Client: The target is urease subunit gamma 2 from Brucella abortus: MHLTPREFDKLVIHMLSDVALKRKNKGLKLNHPEAVAVLSAYVLDGAREGKTVEEVMDGARSVLKADDVMDGVPDLLPLIQVEAVFSDGSRLVSLHNPIT

The starting antibody Fv is: VH: EVQLVESGGGLVQPGGSLRLSCAASGFTFKYLTMNWVRQAPGKGLEWVGEIRAEDNSYTTHYAESVKGRFTISRDDSKNSLYLQMNSLKTEDTAVYYCARTFYYRFLGVYITIGNAPWGQGTTVTVSS VL: DIVMTQTPLSLSVTPGQPASISCKSSQSLVDENFGNYLNWVLQKPGQSPQRLIYEGTLRVSGVPDRFSGSGSGTDFTLKISRVEAEDVGVYYCMQTLDGMTFGQGTKLEIK

In silico complex, binder last:
Amino acid sequence: MHLTPREFDKLVIHMLSDVALKRKNKGLKLNHPEAVAVLSAYVLDGAREGKTVEEVMDGARSVLKADDVMDGVPDLLPLIQVEAVFSDGSRLVSLHNPIT
Amino acid sequence: EVQLVESGGGLVQPGGSLRLSCAASGFTFKYLTMNWVRQAPGKGLEWVGEIRAEDNSYTTHYAESVKGRFTISRDDSKNSLYLQMNSLKTEDTAVYYCARTFYYRFLGVYITIGNAPWGQGTTVTVSS
Amino acid sequence: DIVMTQTPLSLSVTPGQPASISCKSSQSLVDENFGNYLNWVLQKPGQSPQRLIYEGTLRVSGVPDRFSGSGSGTDFTLKISRVEAEDVGVYYCMQTLDGMTFGQGTKLEIK
């Protein structure tokens, strides 16, 4: 059984997101890669759950607050784009200023 | 604070060689595609080429005007970008800037960076 | 290759008056689900280039709100609502969809 490079990337995103959320729940502020992983995993899960692109984009605004991340992380992440498989095909989801 | 510092410029004769360096600090260098951009005296900005990060196997791409003569490399352990210039011509006379990409990919995710300053540049003069 | 065509190549503007610069790309710079891979860059005399606008319309932090970007697809505009003396320099549009390519530049001068 072999994972494609894309399947492997998604696995790593989910693993890093799980670690990051455990840290957040302990009160630690997330660094830049951790914030990216959490937001990306949210998009991938929303698509798998059958949400629309619009629902995922809207819901992603509530995933991380500025207080959840280290200083400067929101300013380095004004736009993140995640490709996910929705019921109507593969879509590139754009999250503008997702950490407020 | 994000900083890019170019060095290695100078005067060289046509047919000569020169190696430029760019020292990066204040960001995670190893994840980002890096670029060389140049500006001939009194002219506009011209892209020279790029080198991608490890997750794209450090692939390089070059402008047609420099292909086969210039080689871009990087050392992620030193946060450094390099431009090896061979078979230099007078039209290669320019200020050379290093620039990080204005976006990057991380595990197939695209991130656009809003604040991506340029370095100060290093001057290369190719003349007899 | 994506070709970027910029007009005008030179502007002379009275202080306090508006200015407008157009940029056209040979290919669409918009992907289906997100904004434009179009940037506006200013190079002031004797300085390195600095980015003003990214994603076609978004101002870089610290850029005055008199600068605004608009457009989508292949046609883009940079507007300066009131030109000030500090705005002199050469303005470039730049695409980042495939590599990095620049328009010819527009030199802004004060009359």

Consultant: All structures and binding outcomes here are computed, not measured.

Client: Numbering sequentially along the heavy chain (HC) and light chain (LC), are HC Y104S, V109H and T112W with LC F34Q bad news for binding?

Consultant: Yes, predicted binding suffers badly. In the parent, HC Tyr104 hydrogen-bonds to target His32, HC Val109 rests against target Ile80 and Val82, HC Thr112 pairs backbones with target Leu79, and LC Phe34 meets target Gln81. The mutant has no reliable pose. Polar histidine may suit valine's greasy patch poorly, but no mutation can be singled out.

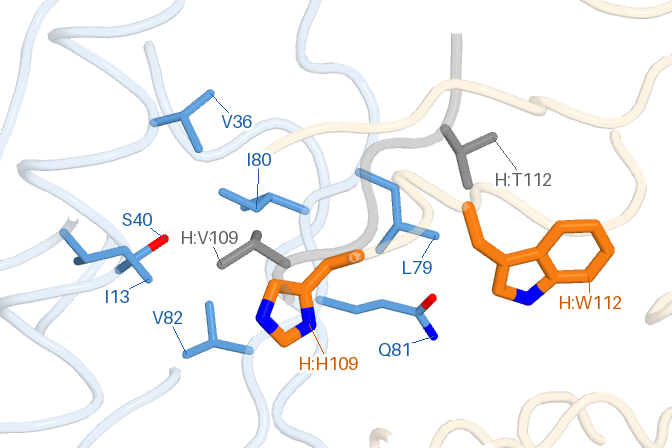
HC T112W and V109H near target Leu79, Ile80 and Val82, with old side chains gray, new ones orange and target residues blue. Only one of the repeated predictions is pictured each time, with dashes for its possible hydrogen bonds; the text goes by what most predictions agree on, which may be fewer bonds.

Client: Could HC Y110Q with LC Y37N give a tighter hold?

Consultant: No, the predicted hold stays similar, so the parent stays. HC Gln110 keeps the backbone pairing with target Gln81 and adds a hydrogen bond to it, while LC position 37 makes no lasting contact either way. Losses elsewhere, including LC Tyr54 against target Pro78, may offset the gain.

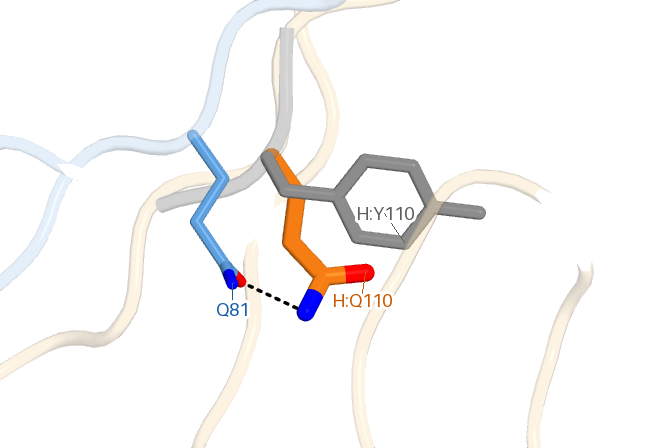
HC Y110Q beside target Gln81.

Client: Would it bind better or worse after HC L107A with LC F34Y, Y37L and T96D?

Consultant: Worse, the predictions say. HC Leu107 lies against target Asp9, Val12 and Ile13, a surface alanine probably covers less well. LC Tyr37 and Thr96 have no stable target contacts in the parent, and the mutant's placement is too uncertain to interpret.

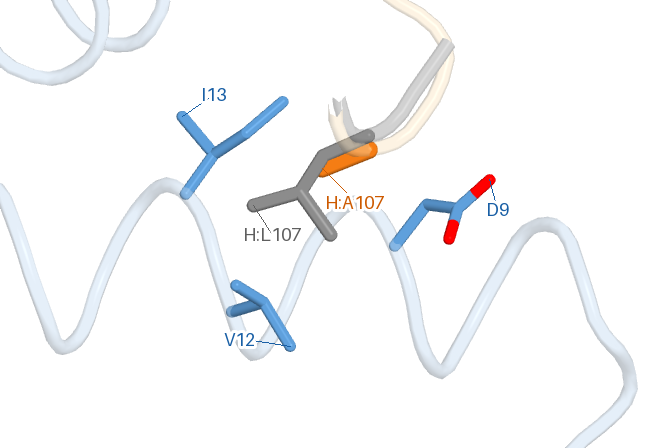
HC L107A near target Asp9, Val12 and Ile13.

Client: Real talk, are just HC L107A and LC F34Y bad news?

Consultant: Yes, computed binding falls sharply, with no dependable pose. Alanine removes most of leucine's hydrophobic bulk, and tyrosine adds a hydroxyl to the ring that meets target Gln81. Either could be responsible.

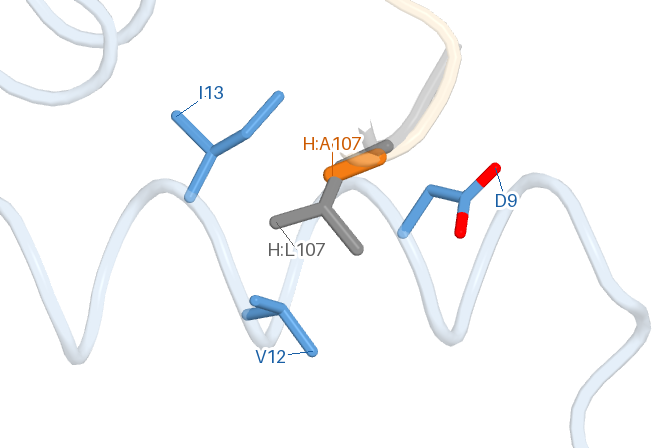
HC L107A with target Asp9, Val12 and Ile13.

Client: Could HC L107I and G108K with LC F34N and Y54V tighten the hold?

Consultant: No, a much looser hold is predicted, and the new contacts are uncertain. The LC mutations remove rings lying against target Gln81 and Pro78. HC Gly108 only grazes target Asp9, and replacing flexible glycine might strain the loop despite lysine's complementary charge.

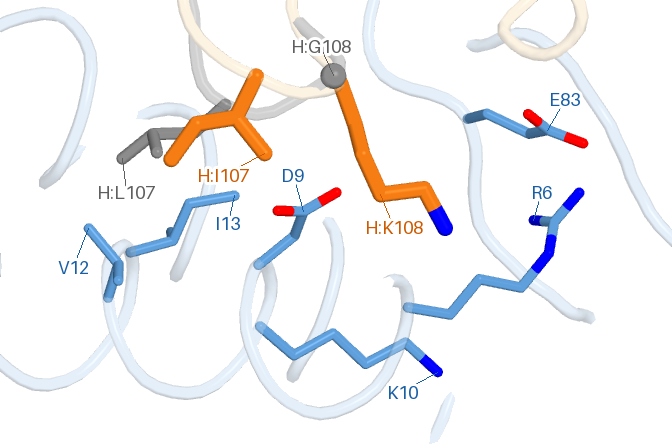
HC L107I and G108K near target Asp9, Ile13 and Glu83.

Client: Better or worse after HC T112L and LC E55N?

Consultant: Worse, as modelled. HC Leu112 retains the backbone bond and packing with target Leu79, which LC position 55 still only brushes. LC Tyr54 shifts from target Pro78 to Leu79. These small differences don't clearly explain the decline.

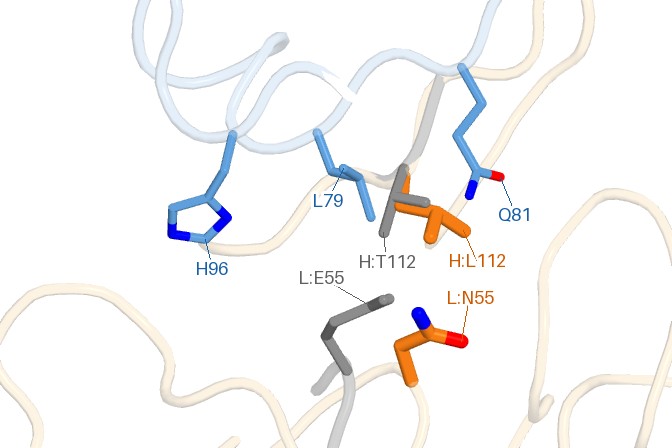
HC T112L and LC E55N near target Leu79, Gln81 and His96.

Client: Are HC L107A and Y110R bad news?

Consultant: Yes, predicted binding suffers, so the starting design remains the parent. Without a trustworthy pose, I can't say whether HC Arg110 keeps the backbone pairing with target Gln81. Every design with HC L107A has lost ground, which casts suspicion on that mutation.

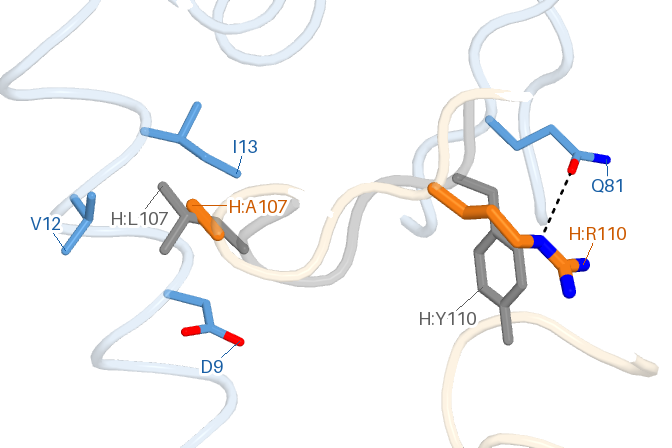
HC L107A and Y110R with target Asp9, Val12, Ile13 and Gln81.

Client: Could HC Y110R and T112S give a tighter hold?

Consultant: Yes, a tighter predicted hold, and this becomes the parent. Both positions keep their backbone bonds, and HC Ser112 still nestles against target Leu79. HC Arg110 adds a hydrogen bond and packing with target Gln81. Its long, polar-tipped side chain plausibly suits that amide, though serine may also contribute.

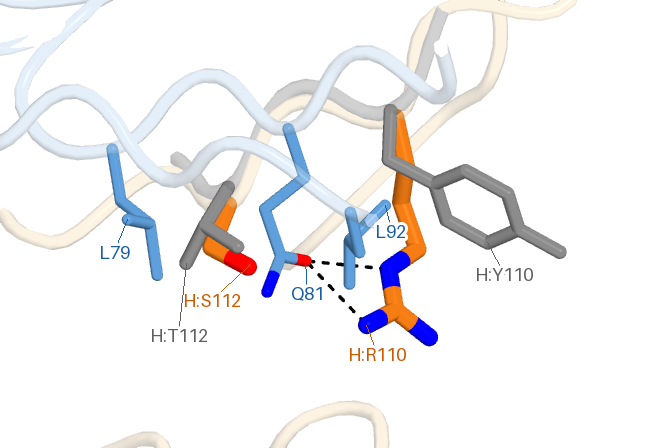
HC Y110R and T112S near target Leu79, Gln81 and Leu92.

Client: Would it bind better or worse after HC I111M and S112W?

Consultant: Neither, it is expected to be similar, and the parent stays. HC Met111 covers target Val36, Leu77 and Ile80 as isoleucine does. HC Trp112 keeps its contacts with target Leu79 and gains a hydrogen bond to target Gln81 while HC Arg110 loses one, perhaps an even trade.

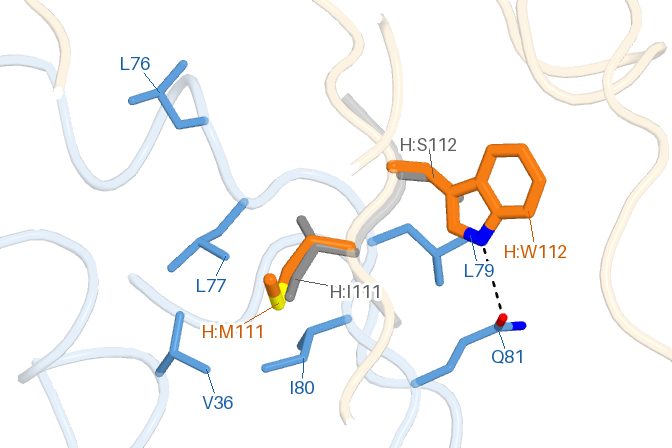
HC I111M and S112W among target Val36, Leu77, Leu79 and Gln81.

Client: Real talk, are HC I111L and G114L bad news?

Consultant: Yes, modelled binding drops steeply. HC Leu111 keeps isoleucine's partners, while HC Leu114 presses on target Leu79 where glycine only skims target Pro78. That bulk may shift the loop: HC Tyr104 loses packing with target His32, HC Leu107 with target Asp9, and HC Arg110 loses a hydrogen bond to target Gln81.

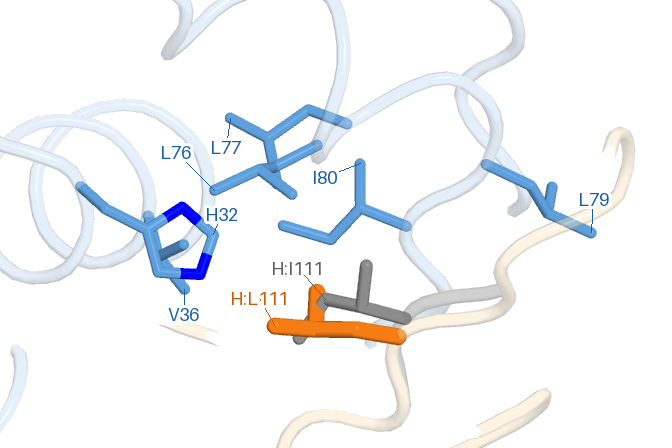
HC I111L among target Val36, Leu77 and Ile80.

Client: Could HC T28I, F102Y, F106I and L107P tighten the hold?

Consultant: Yes, a far tighter hold is predicted, making this the parent. HC Thr28 hardly reaches target Leu76, whereas nonpolar isoleucine covers target Gly72, Val73 and Leu76. HC position 106 trades target Leu16, Pro33 and Val36 for Ile13, HC Pro107 keeps only target Asp9, and HC position 102 still lacks a steady partner.

Target Glu83 gains a backbone pairing with HC Gly108 and a hydrogen bond from LC Asn33, although the like-charged LC Glu32 also comes close. Proline may set the loop up for that pairing, but the credit belongs to the mutations as a group.

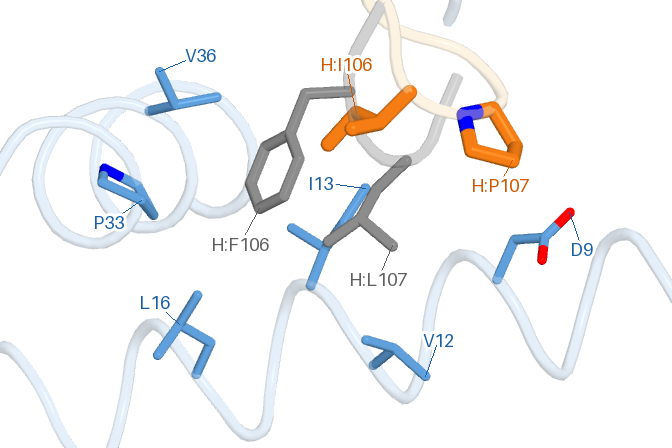
HC L107P and F106I near target Asp9, Ile13, Leu16 and Val36.

Client: Better or worse after HC R52K and I111V?

Consultant: Slightly better in the predictions, so both carry forward. HC Val111 still reaches target Val36, Leu77 and Ile80, and HC position 52 has no lasting contact before or after. A smaller, strand-friendly side chain seems sufficient, but the contacts don't explain the gain.

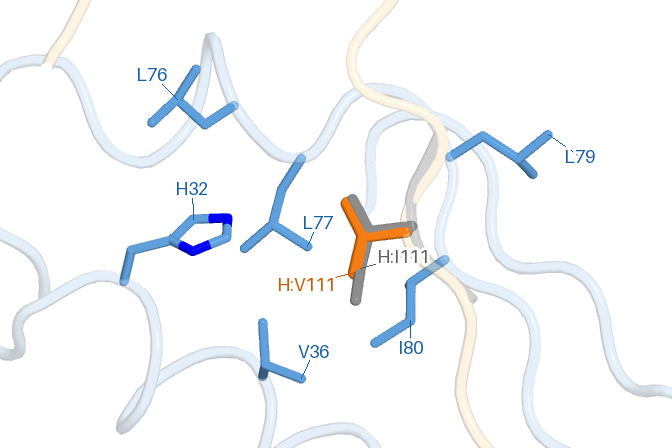
HC I111V among target Val36, Leu77 and Ile80.

Client: Are HC I113L and LC L58I bad news?

Consultant: No, the prediction is neutral, and neither is kept. HC Leu113 meets target Leu76 as isoleucine does, and LC position 58 stays uninvolved. HC Tyr104 gains a hydrogen bond to target His32 but leaves target Val36. HC Ile106 loses target Ile13, while LC Glu32 moves away from target Glu83. These shifts may cancel.

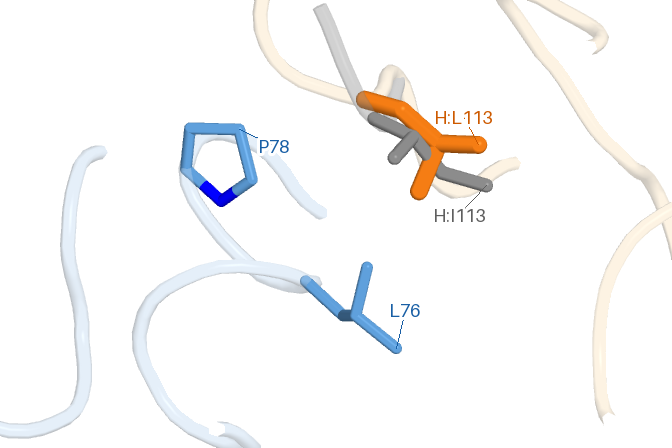
HC I113L beside target Leu76 and Pro78.

Client: Could HC A53P and I113L give a tighter hold?

Consultant: No, the computed hold is looser. HC Leu113 keeps target Leu76, and HC position 53 engages nothing steadily either way. However, HC Ile28 slips off target Gly72 and Val73, and that lost packing may be the cost.

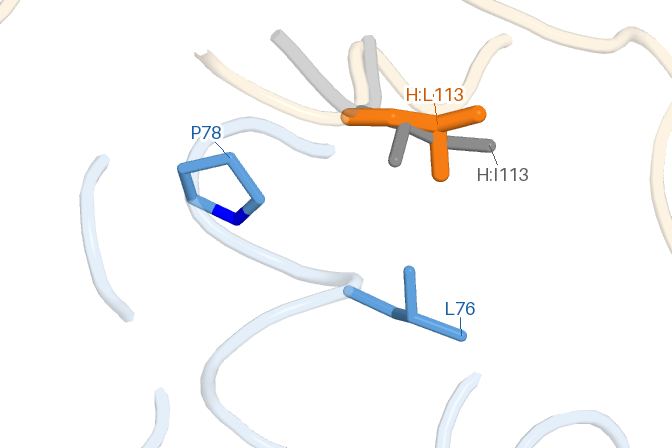
HC I113L with target Leu76 and Pro78.

Client: Better or worse after HC R105K and I113L with LC V30Q and M100F?

Consultant: Much worse, by prediction. Of these positions only HC 113 consistently touches the target, still at Leu76. The harm looks indirect: HC Tyr104 loses its packing against target His32 and Val36, and HC Ile28 loses target Val73.

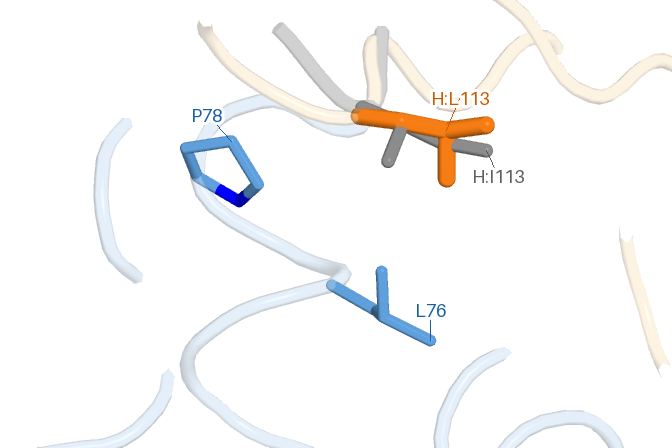
HC I113L near target Leu76 and Pro78.

Client: Real talk, are HC A53P and LC L58I bad news?

Consultant: No, it's neutral news for predicted binding, and the parent stays. Neither position has a stable target contact before or after. HC A53P and I113L are each tolerated alongside LC L58I, so their decline together may reflect the combination.

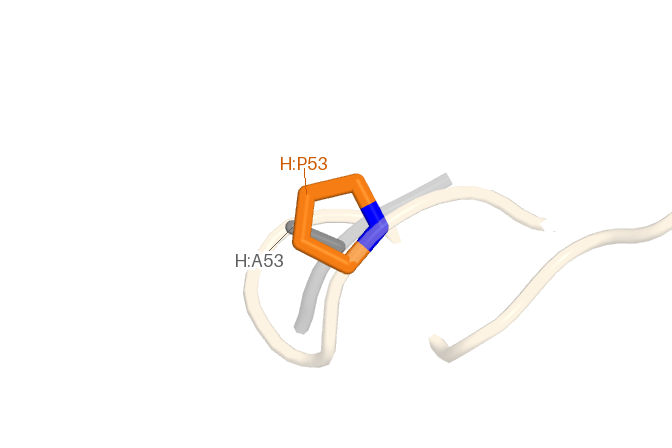
HC A53P, with no target residue close enough to draw.

Client: Which design comes out best overall?

Consultant: The one carrying HC T28I, R52K, F102Y, F106I, L107P, Y110R, I111V and T112S, with LC unchanged. It is predicted to bind far better than the start, with a confidently modelled interface: VH: EVQLVESGGGLVQPGGSLRLSCAASGFIFKYLTMNWVRQAPGKGLEWVGEIKAEDNSYTTHYAESVKGRFTISRDDSKNSLYLQMNSLKTEDTAVYYCARTYYYRIPGVRVSIGNAPWGQGTTVTVSS VL: DIVMTQTPLSLSVTPGQPASISCKSSQSLVDENFGNYLNWVLQKPGQSPQRLIYEGTLRVSGVPDRFSGSGSGTDFTLKISRVEAEDVGVYYCMQTLDGMTFGQGTKLEIK

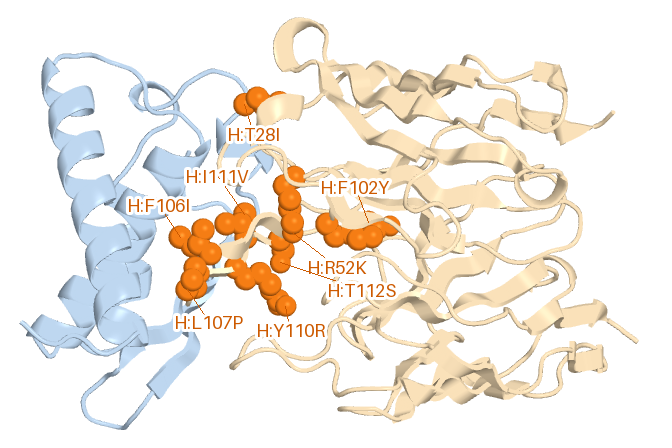
The whole final complex, with the target pale blue, the binder pale orange and side chains that differ from the start as orange spheres.

Client: What does this target want from a binder?

Consultant: The predictions favor an HC CDR3 loop running along the target's strand, with HC Gly108, Arg110 and Ser112 pairing backbones with target Glu83, Gln81 and Leu79. They favor compact hydrophobic side chains at HC 109 and 111, around target Ile80, and a long hydrogen-bond donor at HC 110 together with small, polar serine at HC 112.

Around that core, they favor nonpolar packing: HC Ile28 and Ile113 at target Leu76, and HC Ile106 and Pro107 on the target helix bearing Ile13 and Asp9. Rings fit too, with HC Tyr31 and Tyr104 at target His32 and LC Phe34 at target Gln81 and Leu92. HC Tyr104's packing seems to matter more than its hydrogen bond.

They disfavor alanine at HC 107, bulk at HC 108 or 114, replacing LC Phe34, and combinations that dislodge HC Ile28 or Tyr104. Since these mutations come in groups, each warning is an inference.